The target is a DDE domain-containing protein from Candidatus Calditenuaceae archaeon HR02.

Target sequence: MFMGFLDGLRTPVPVVLYALFLIDDTEVRLGGSSAWFFIAYEPLERKILGMWLSWTRNQLVVERFLRELVRRFGRHPVYADGGSHYLAACKSLGLEHRV

Starting minibinder: GAEIIYDKEKGELNVWFSDEDFENPFSSATFESKDGIKVYVEVSKDENGEKIYTVYKEENGEEEFISKETSLFKIIQDYIAKIFEVLQ

Predicted complex (target, then binder):
Amino acid sequence: MFMGFLDGLRTPVPVVLYALFLIDDTEVRLGGSSAWFFIAYEPLERKILGMWLSWTRNQLVVERFLRELVRRFGRHPVYADGGSHYLAACKSLGLEHRV
Amino acid sequence: GAEIIYDKEKGELNVWFSDEDFENPFSSATFESKDGIKVYVEVSKDENGEKIYTVYKEENGEEEFISKETSLFKIIQDYIAKIFEVLQ
Repeated sequence: MFMGFLDGLRTPVPVVLYALFLIDDTEVRLGGSSAWFFIAYEPLERKILGMWLSWTRNQLVVERFLRELVRRFGRHPVYADGGSHYLAACKSLGLEHRV
Repeated sequence: GAEIIYDKEKGELNVWFSDEDFENPFSSATFESKDGIKVYVEVSKDENGEKIYTVYKEENGEEEFISKETSLFKIIQDYIAKIFEVLQ
């Protein structure tokens, strides 16, 4: 972690060094039906990056989530469970998947 | 701020945060619908200094308690689920 070495007098544009994405998902009830909730978190910066709610949990949903995540925050290792949807989506996008 | 994107055809709701404080990631992201319904999260602390998150819905000046959690991830789920419900 290099953030402790940064001079406090740097330019007003902060340098934020994202290192990894921690992804979690869970089933939630919504209007009498079940939906799937996905959360992306960067634990070193202690930031919640985004959330995605969808009726399904499959490779396509995970790909859309990860593609948008990468577009906004860059490419980083993805920590998630070993579910086949995460493995396939990370492989499709060329992202490192860690369990 | 938060960016909220609703895709009715796919049944998907996305919320993306940019410059948020971890202590109160919702401080600048109170949701308000076109009908004036608000959904927001209050952050407080218990007697041991542990953070407590509470989701409220406000409609016509009337505040409704939705949920209370000590888990940031769980309260975010509650927050987003309530927003999605309001958008239906």

All structures and binding effects described here are computed predictions, not experimental findings.

The first mutant carries Ile76→Leu in the binder's helix, where isoleucine lies against the target's Phe37, Ile48 and Met51. It ranks worse than the starting design, which remains the running best. The model cannot place this mutant reliably. Leucine has the same volume but branches farther from the backbone, a shape that may fit poorly among its present neighbors.

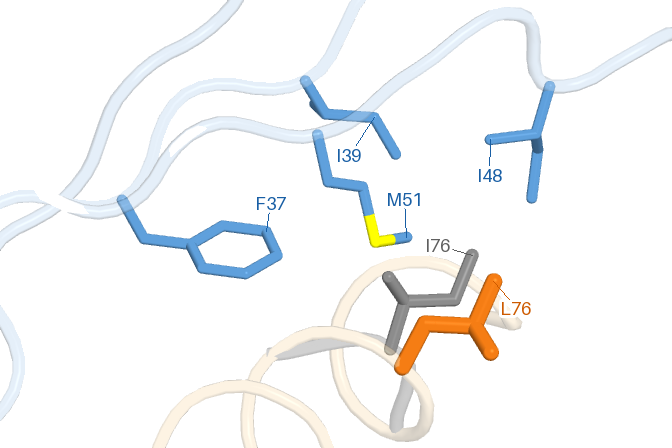
Ile76→Leu near target Phe37, Ile48 and Met51, with the old side chain gray, the new one orange and target residues blue. Dashes in these pictures mark polar contacts in a single prediction; only those that persist from model to model count as bonds in the text.

Leu72→Phe enlarges a helix residue that touches target Ile48. Predicted affinity is essentially unchanged, and leucine stays. The ring keeps the same partner, and a salt bridge appears between binder Asp19 and target Lys47. The site seems to accept either hydrophobic side chain.

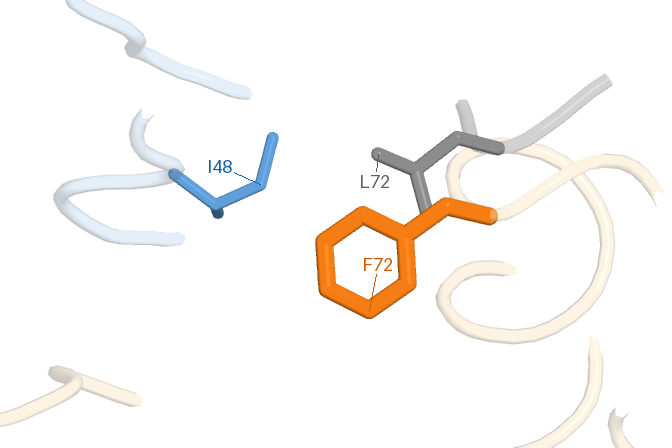
Leu72→Phe beside target Ile48.

Ile80→Met + Gln88→Thr alters a helix residue resting on target Phe37 and Met51, along with the binder's last residue, which has no lasting target contact. This mutant scores above the starting design and becomes the running best. Met80 keeps both partners and also reaches target Trp52, while Thr88 grazes target Trp55. Binder Val15 and Phe17 lose their packing against Met51. Methionine's flexible reach is a plausible source of the gain, but neither replacement is tested alone.

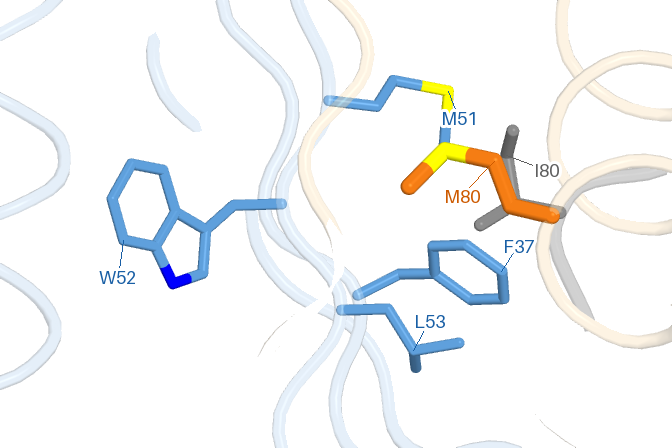
Ile80→Met among target Phe37, Met51, Trp52 and Leu53.

Met80→Phe puts a ring where methionine meets target Phe37, Met51 and Trp52. The mutant is expected to be a much weaker binder, so Met80 is kept. No dependable complex emerges. A space that accommodates isoleucine and methionine may be too tight for a broad, rigid ring.

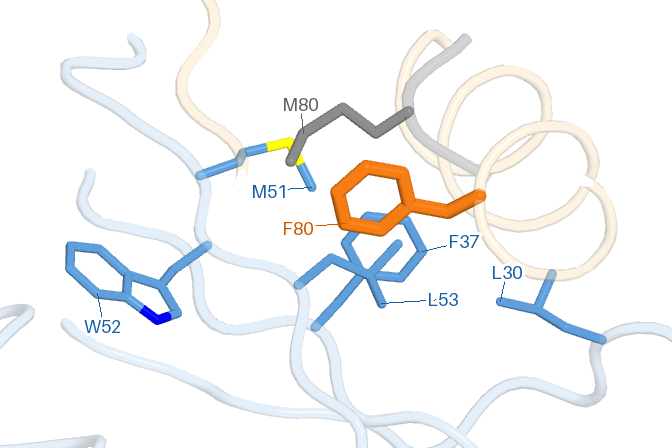
Met80→Phe, overlaid on the earlier pose, near target Phe37, Met51 and Trp52.

Trp16→Val changes a residue in the binder's second strand that spans target Gly50 and Trp52 and the helical residues Phe65, Glu68, Leu69, Arg72 and Phe73. Predicted affinity falls sharply, and the replacement is dropped. The binding geometry becomes uncertain. Valine suits a strand, but probably cannot fill the space between the target's sheet and helix, where glycine leaves room for a large ring.

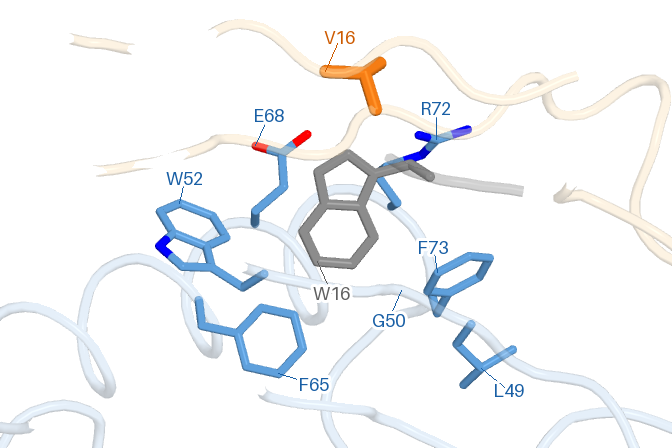
Trp16→Val facing target Gly50, Trp52, Phe65 and Phe73.

Phe22→Met lies in a binder loop, where the ring leans on target Lys47 in the running best. The mutant outperforms that design in silico and takes its place. Methionine touches the same lysine, so the contacts do not explain the improvement.

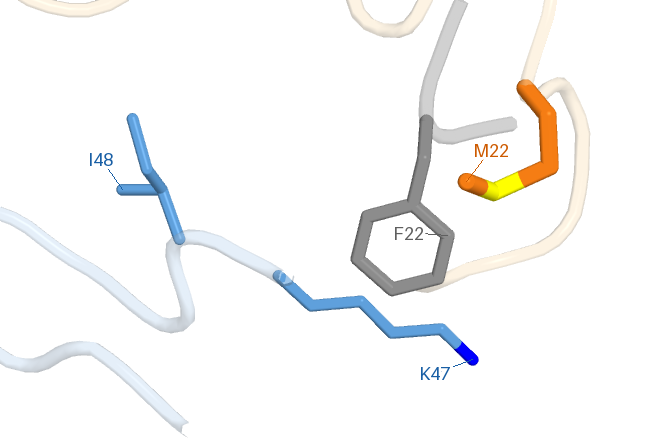
Phe22→Met beside target Lys47 and Ile48.

Glu12→Arg + Gln77→Met changes two parts of the binder. Glu12, in the second strand, touches target Trp52 and Ser54 and forms a salt bridge with Arg64, while Gln77, in the helix, meets target Phe37 and Met51. The pair scores far below the running best and is discarded. Its position on the target is unresolved. Turning a salt bridge into two neighboring positive charges is a likely cost, though Met77 may contribute.

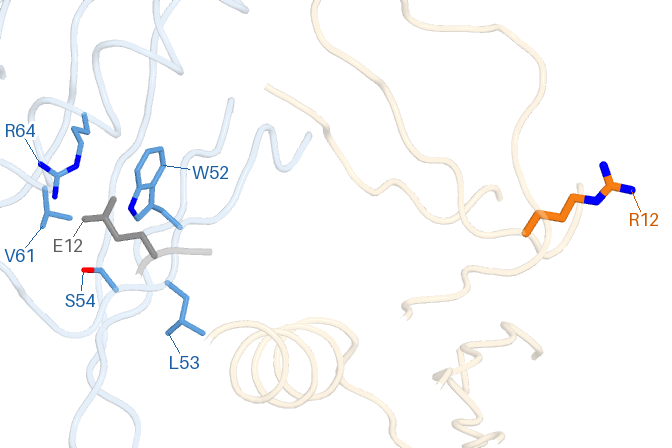
Glu12→Arg, overlaid on the earlier pose, near target Trp52, Ser54 and Arg64.

Trp16→Ala reduces to a methyl group the strand residue that lies between target Leu49, Gly50 and Trp52 and the target's helix. This mutant ranks far worse, and tryptophan stays. As with valine, the model finds no convincing arrangement, which supports the inference that this site needs a large side chain.

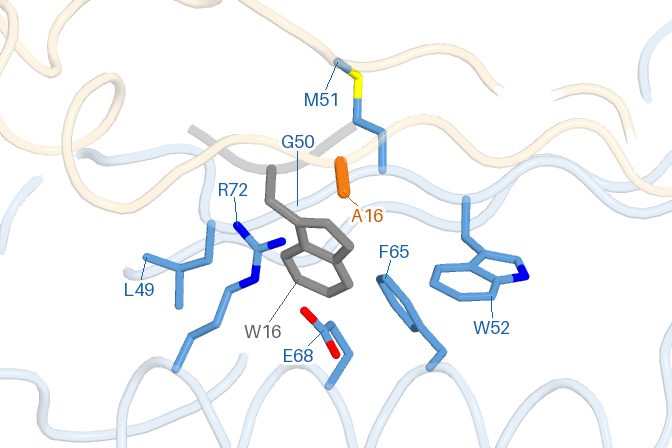
Trp16→Ala facing target Gly50, Trp52, Phe65 and Arg72.

Lys10→Arg + Ala81→Val involves a loop lysine lying along target Arg64 and a helix alanine that only brushes target Leu30, Phe37 and Leu53. Predicted affinity rises, and both replacements enter the running best. Val81 sits firmly against Leu30 and Phe37. Arg10 still touches Arg64 despite their like charges, and binder Glu12 gains hydrogen bonds to target Trp52 and Ser54. Better hydrophobic filling by valine could account for the gain, but the two effects cannot be separated.

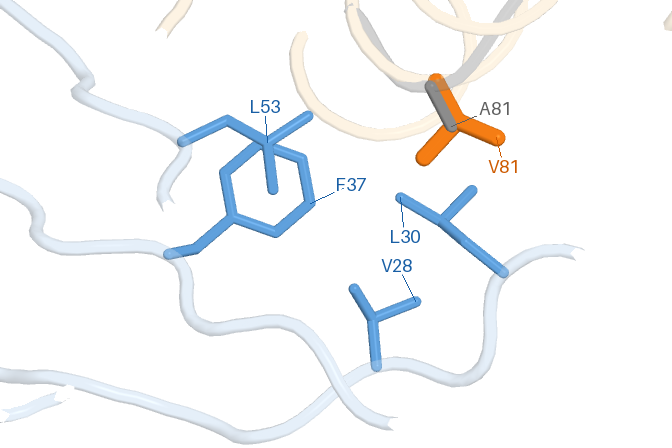
Ala81→Val among target Val28, Leu30, Phe37 and Leu53.

Gln77→Lys adds a charge to a helix position that touches target Phe37. The mutant underperforms by a wide margin in silico, so glutamine is retained. Lysine still meets Phe37, but binder Ile76 loses target Ile48 and binder Val81 loses Phe37. New contacts form from binder Glu85 to target Leu30 and from Thr88 to target Trp55. A charge beside this nonpolar surface may be unsettling the helix's fit.

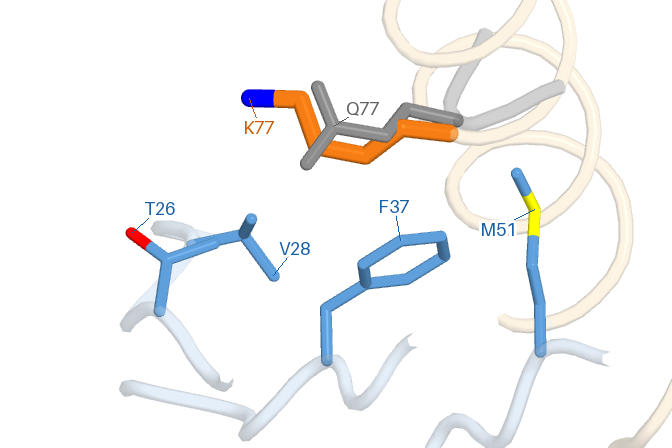
Gln77→Lys near target Thr26, Val28 and Phe37.

Phe73→Met + Val81→Leu changes two residues of the binder's helix: the ring against target Ile39, Ile48 and Met51, and the valine against target Leu30 and Phe37. The mutant ranks far worse and is set aside. It yields no trustworthy model of the complex. Loss of the flat ring, crowding by leucine or both could be responsible.

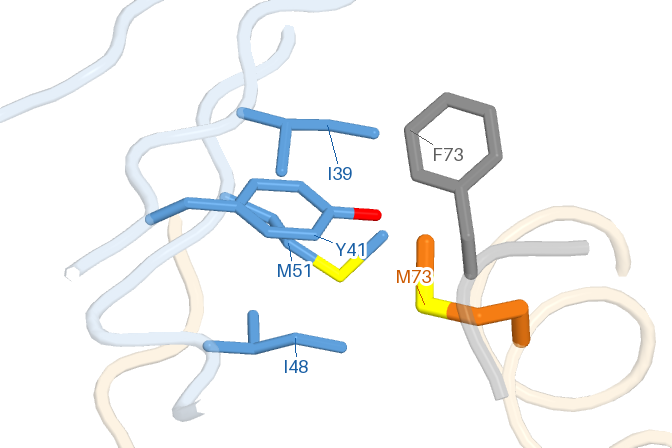
Phe73→Met near target Ile39, Ile48 and Met51.

Phe73→Tyr adds only a hydroxyl to that binder ring among target Ile39, Ile48 and Met51. Predicted affinity falls steeply, and phenylalanine remains. The docking is again uncertain. The hydroxyl may lack room or a hydrogen-bond partner, suggesting a site sensitive to both shape and polarity.

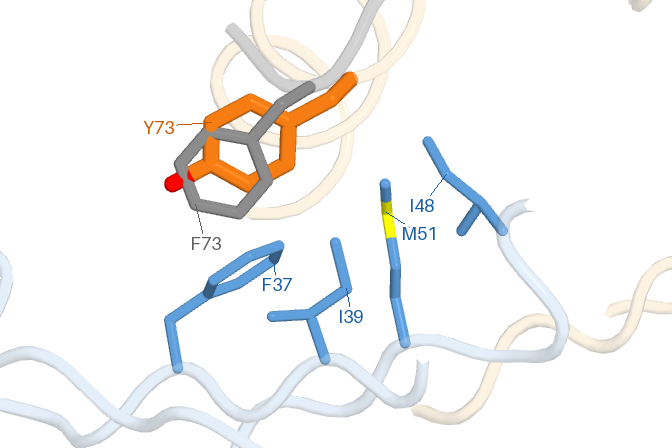
Phe73→Tyr near target Phe37, Ile39, Ile48 and Met51.

Leu13→Lys + Asn14→Leu alters the binder's second strand, where Leu13 makes a backbone hydrogen bond with target Leu53 and Asn14 touches target Trp52. A much weaker binder is expected, and neither replacement is kept. The model does not settle on a binding mode. Lysine could form the same backbone bond, so any harm presumably comes through side-chain packing or the binder's fold, and either replacement could be the cause.

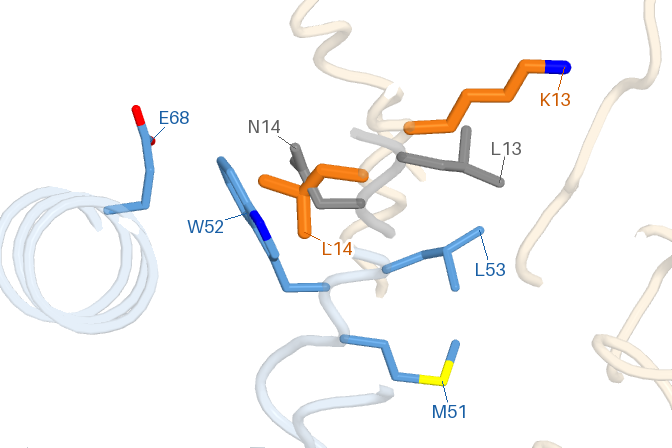
Leu13→Lys + Asn14→Leu opposite target Met51, Trp52 and Leu53.

Ile76→Leu is now made in a helix that carries Met80 and Val81, with the isoleucine touching target Ile48 and Met51. The mutant scores above the running best and replaces it. Leucine keeps both partners, binder Val15 and Phe17 regain Met51, and binder Gln77 reaches target Thr26, although Val81 loses Phe37. Because the same replacement ranked worse in the starting design, its value appears to depend on context, perhaps on the altered packing one helical turn away.

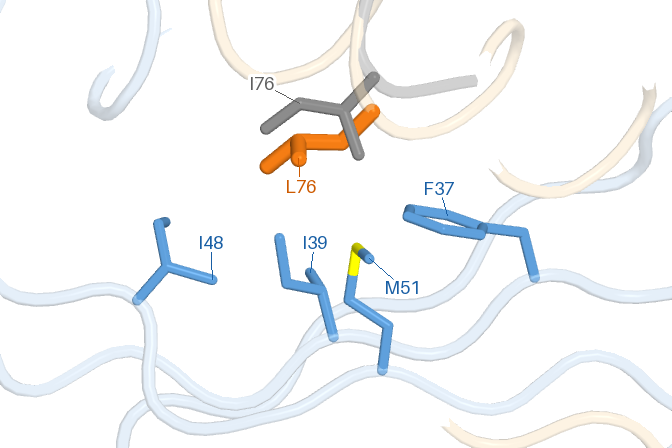
Ile76→Leu among target Phe37, Ile39, Ile48 and Met51.

Asn14→Ser + Asp19→Glu shortens the strand residue on target Trp52 and lengthens a loop residue that forms a hydrogen bond with target Tyr18 and a salt bridge with Lys47. The mutant ranks about level with the running best, which stands. Serine still touches Trp52, while glutamate rests against Tyr18 without either polar link. Those links may add little, unless serine offsets their loss.

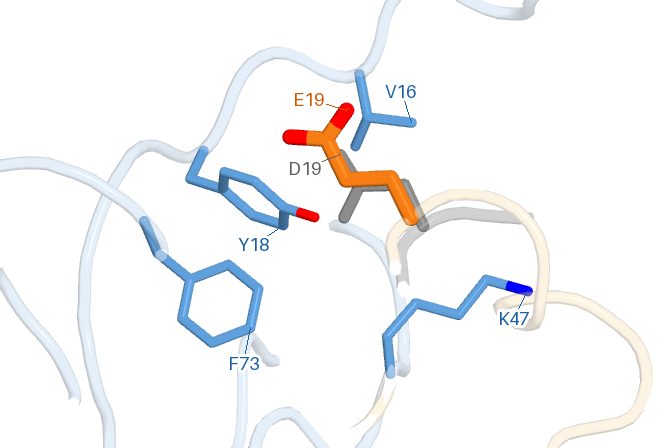
Asp19→Glu near target Tyr18 and Lys47.

Asn14→Ser alone tests the binder residue beside target Trp52. Predicted affinity holds steady, and asparagine is retained. Serine preserves the contact, though binder Asp19 loses its salt bridge to target Lys47. Either small polar residue seems adequate here, and the bridge again looks dispensable.

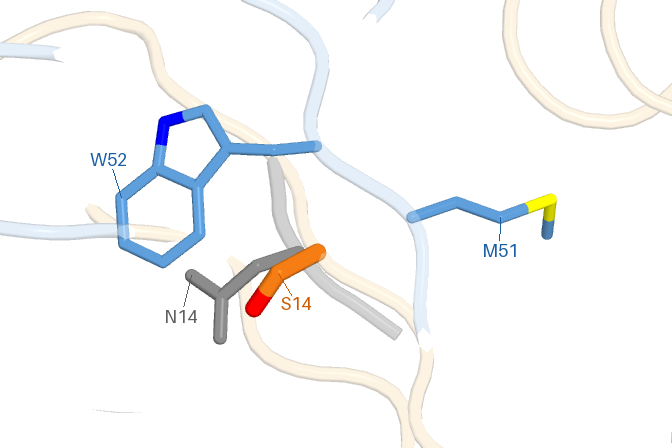
Asn14→Ser beside target Met51 and Trp52.

Glu3→Arg + Phe84→His replaces a first-strand glutamate paired with target Arg72 and a helix ring lying against target Leu30, Leu53 and Trp55. The mutant scores far below the running best and is not adopted. No reliable placement is found. Charge repulsion at Arg72 and a smaller, polar ring on a hydrophobic patch are both plausible costs, and their shares are unknown.

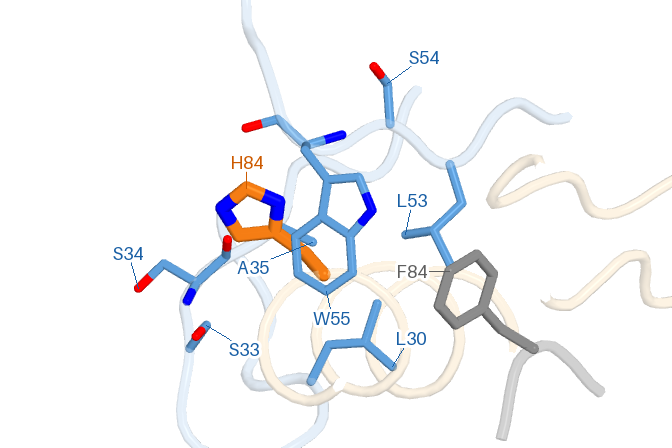
Phe84→His, overlaid on the earlier pose, near target Leu30, Leu53 and Trp55.

The best design overall carries Lys10→Arg + Phe22→Met + Ile76→Leu + Ile80→Met + Ala81→Val + Gln88→Thr. It ranks far better than the starting design, and its interface is predicted with confidence.

Final minibinder: GAEIIYDKERGELNVWFSDEDMENPFSSATFESKDGIKVYVEVSKDENGEKIYTVYKEENGEEEFISKETSLFKILQDYMVKIFEVLT

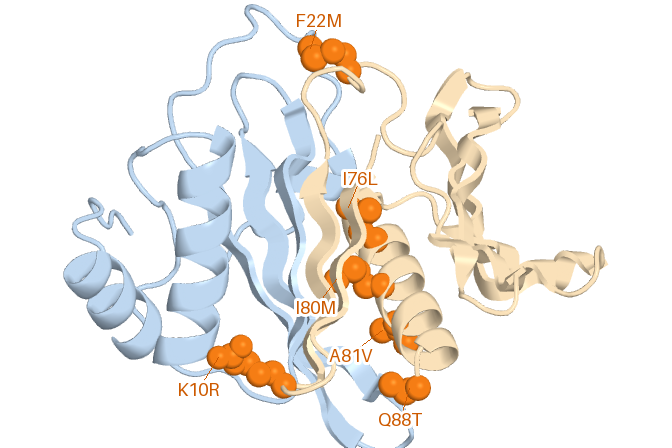
The final complex, with the target pale blue, the binder pale orange and side chains that differ from the start shown as orange spheres.

The predictions favor a binder that pairs a strand with the target's sheet and covers the adjoining hydrophobic surface with a helix. Binder residues 13, 15 and 17 make backbone hydrogen bonds to target Leu53, Met51 and Leu49, while Trp16 fills the space between that strand and the target's helix. In the binder's helix, the preferred set is phenylalanine at 73, neutral glutamine at 77, flexible methionine at 80, valine at 81 and, in this setting, leucine at 76. Together with Phe84, these cover the patch around target Leu30, Phe37, Ile48, Met51 and Leu53. Glutamates at binder positions 3 and 12 complement target Arg72 and Arg64, although they, like Val81 and Phe84, are tested only in paired replacements. Methionine is preferred over phenylalanine at binder position 22, and positions 14, 19 and 72 tolerate conservative changes.

The predictions argue against a small residue at binder position 16, a hydroxyl on the ring at 73, lysine at 77 and phenylalanine at 80. With less certainty, they also disfavor positive charges at 3 and 12 and a polar ring at 84.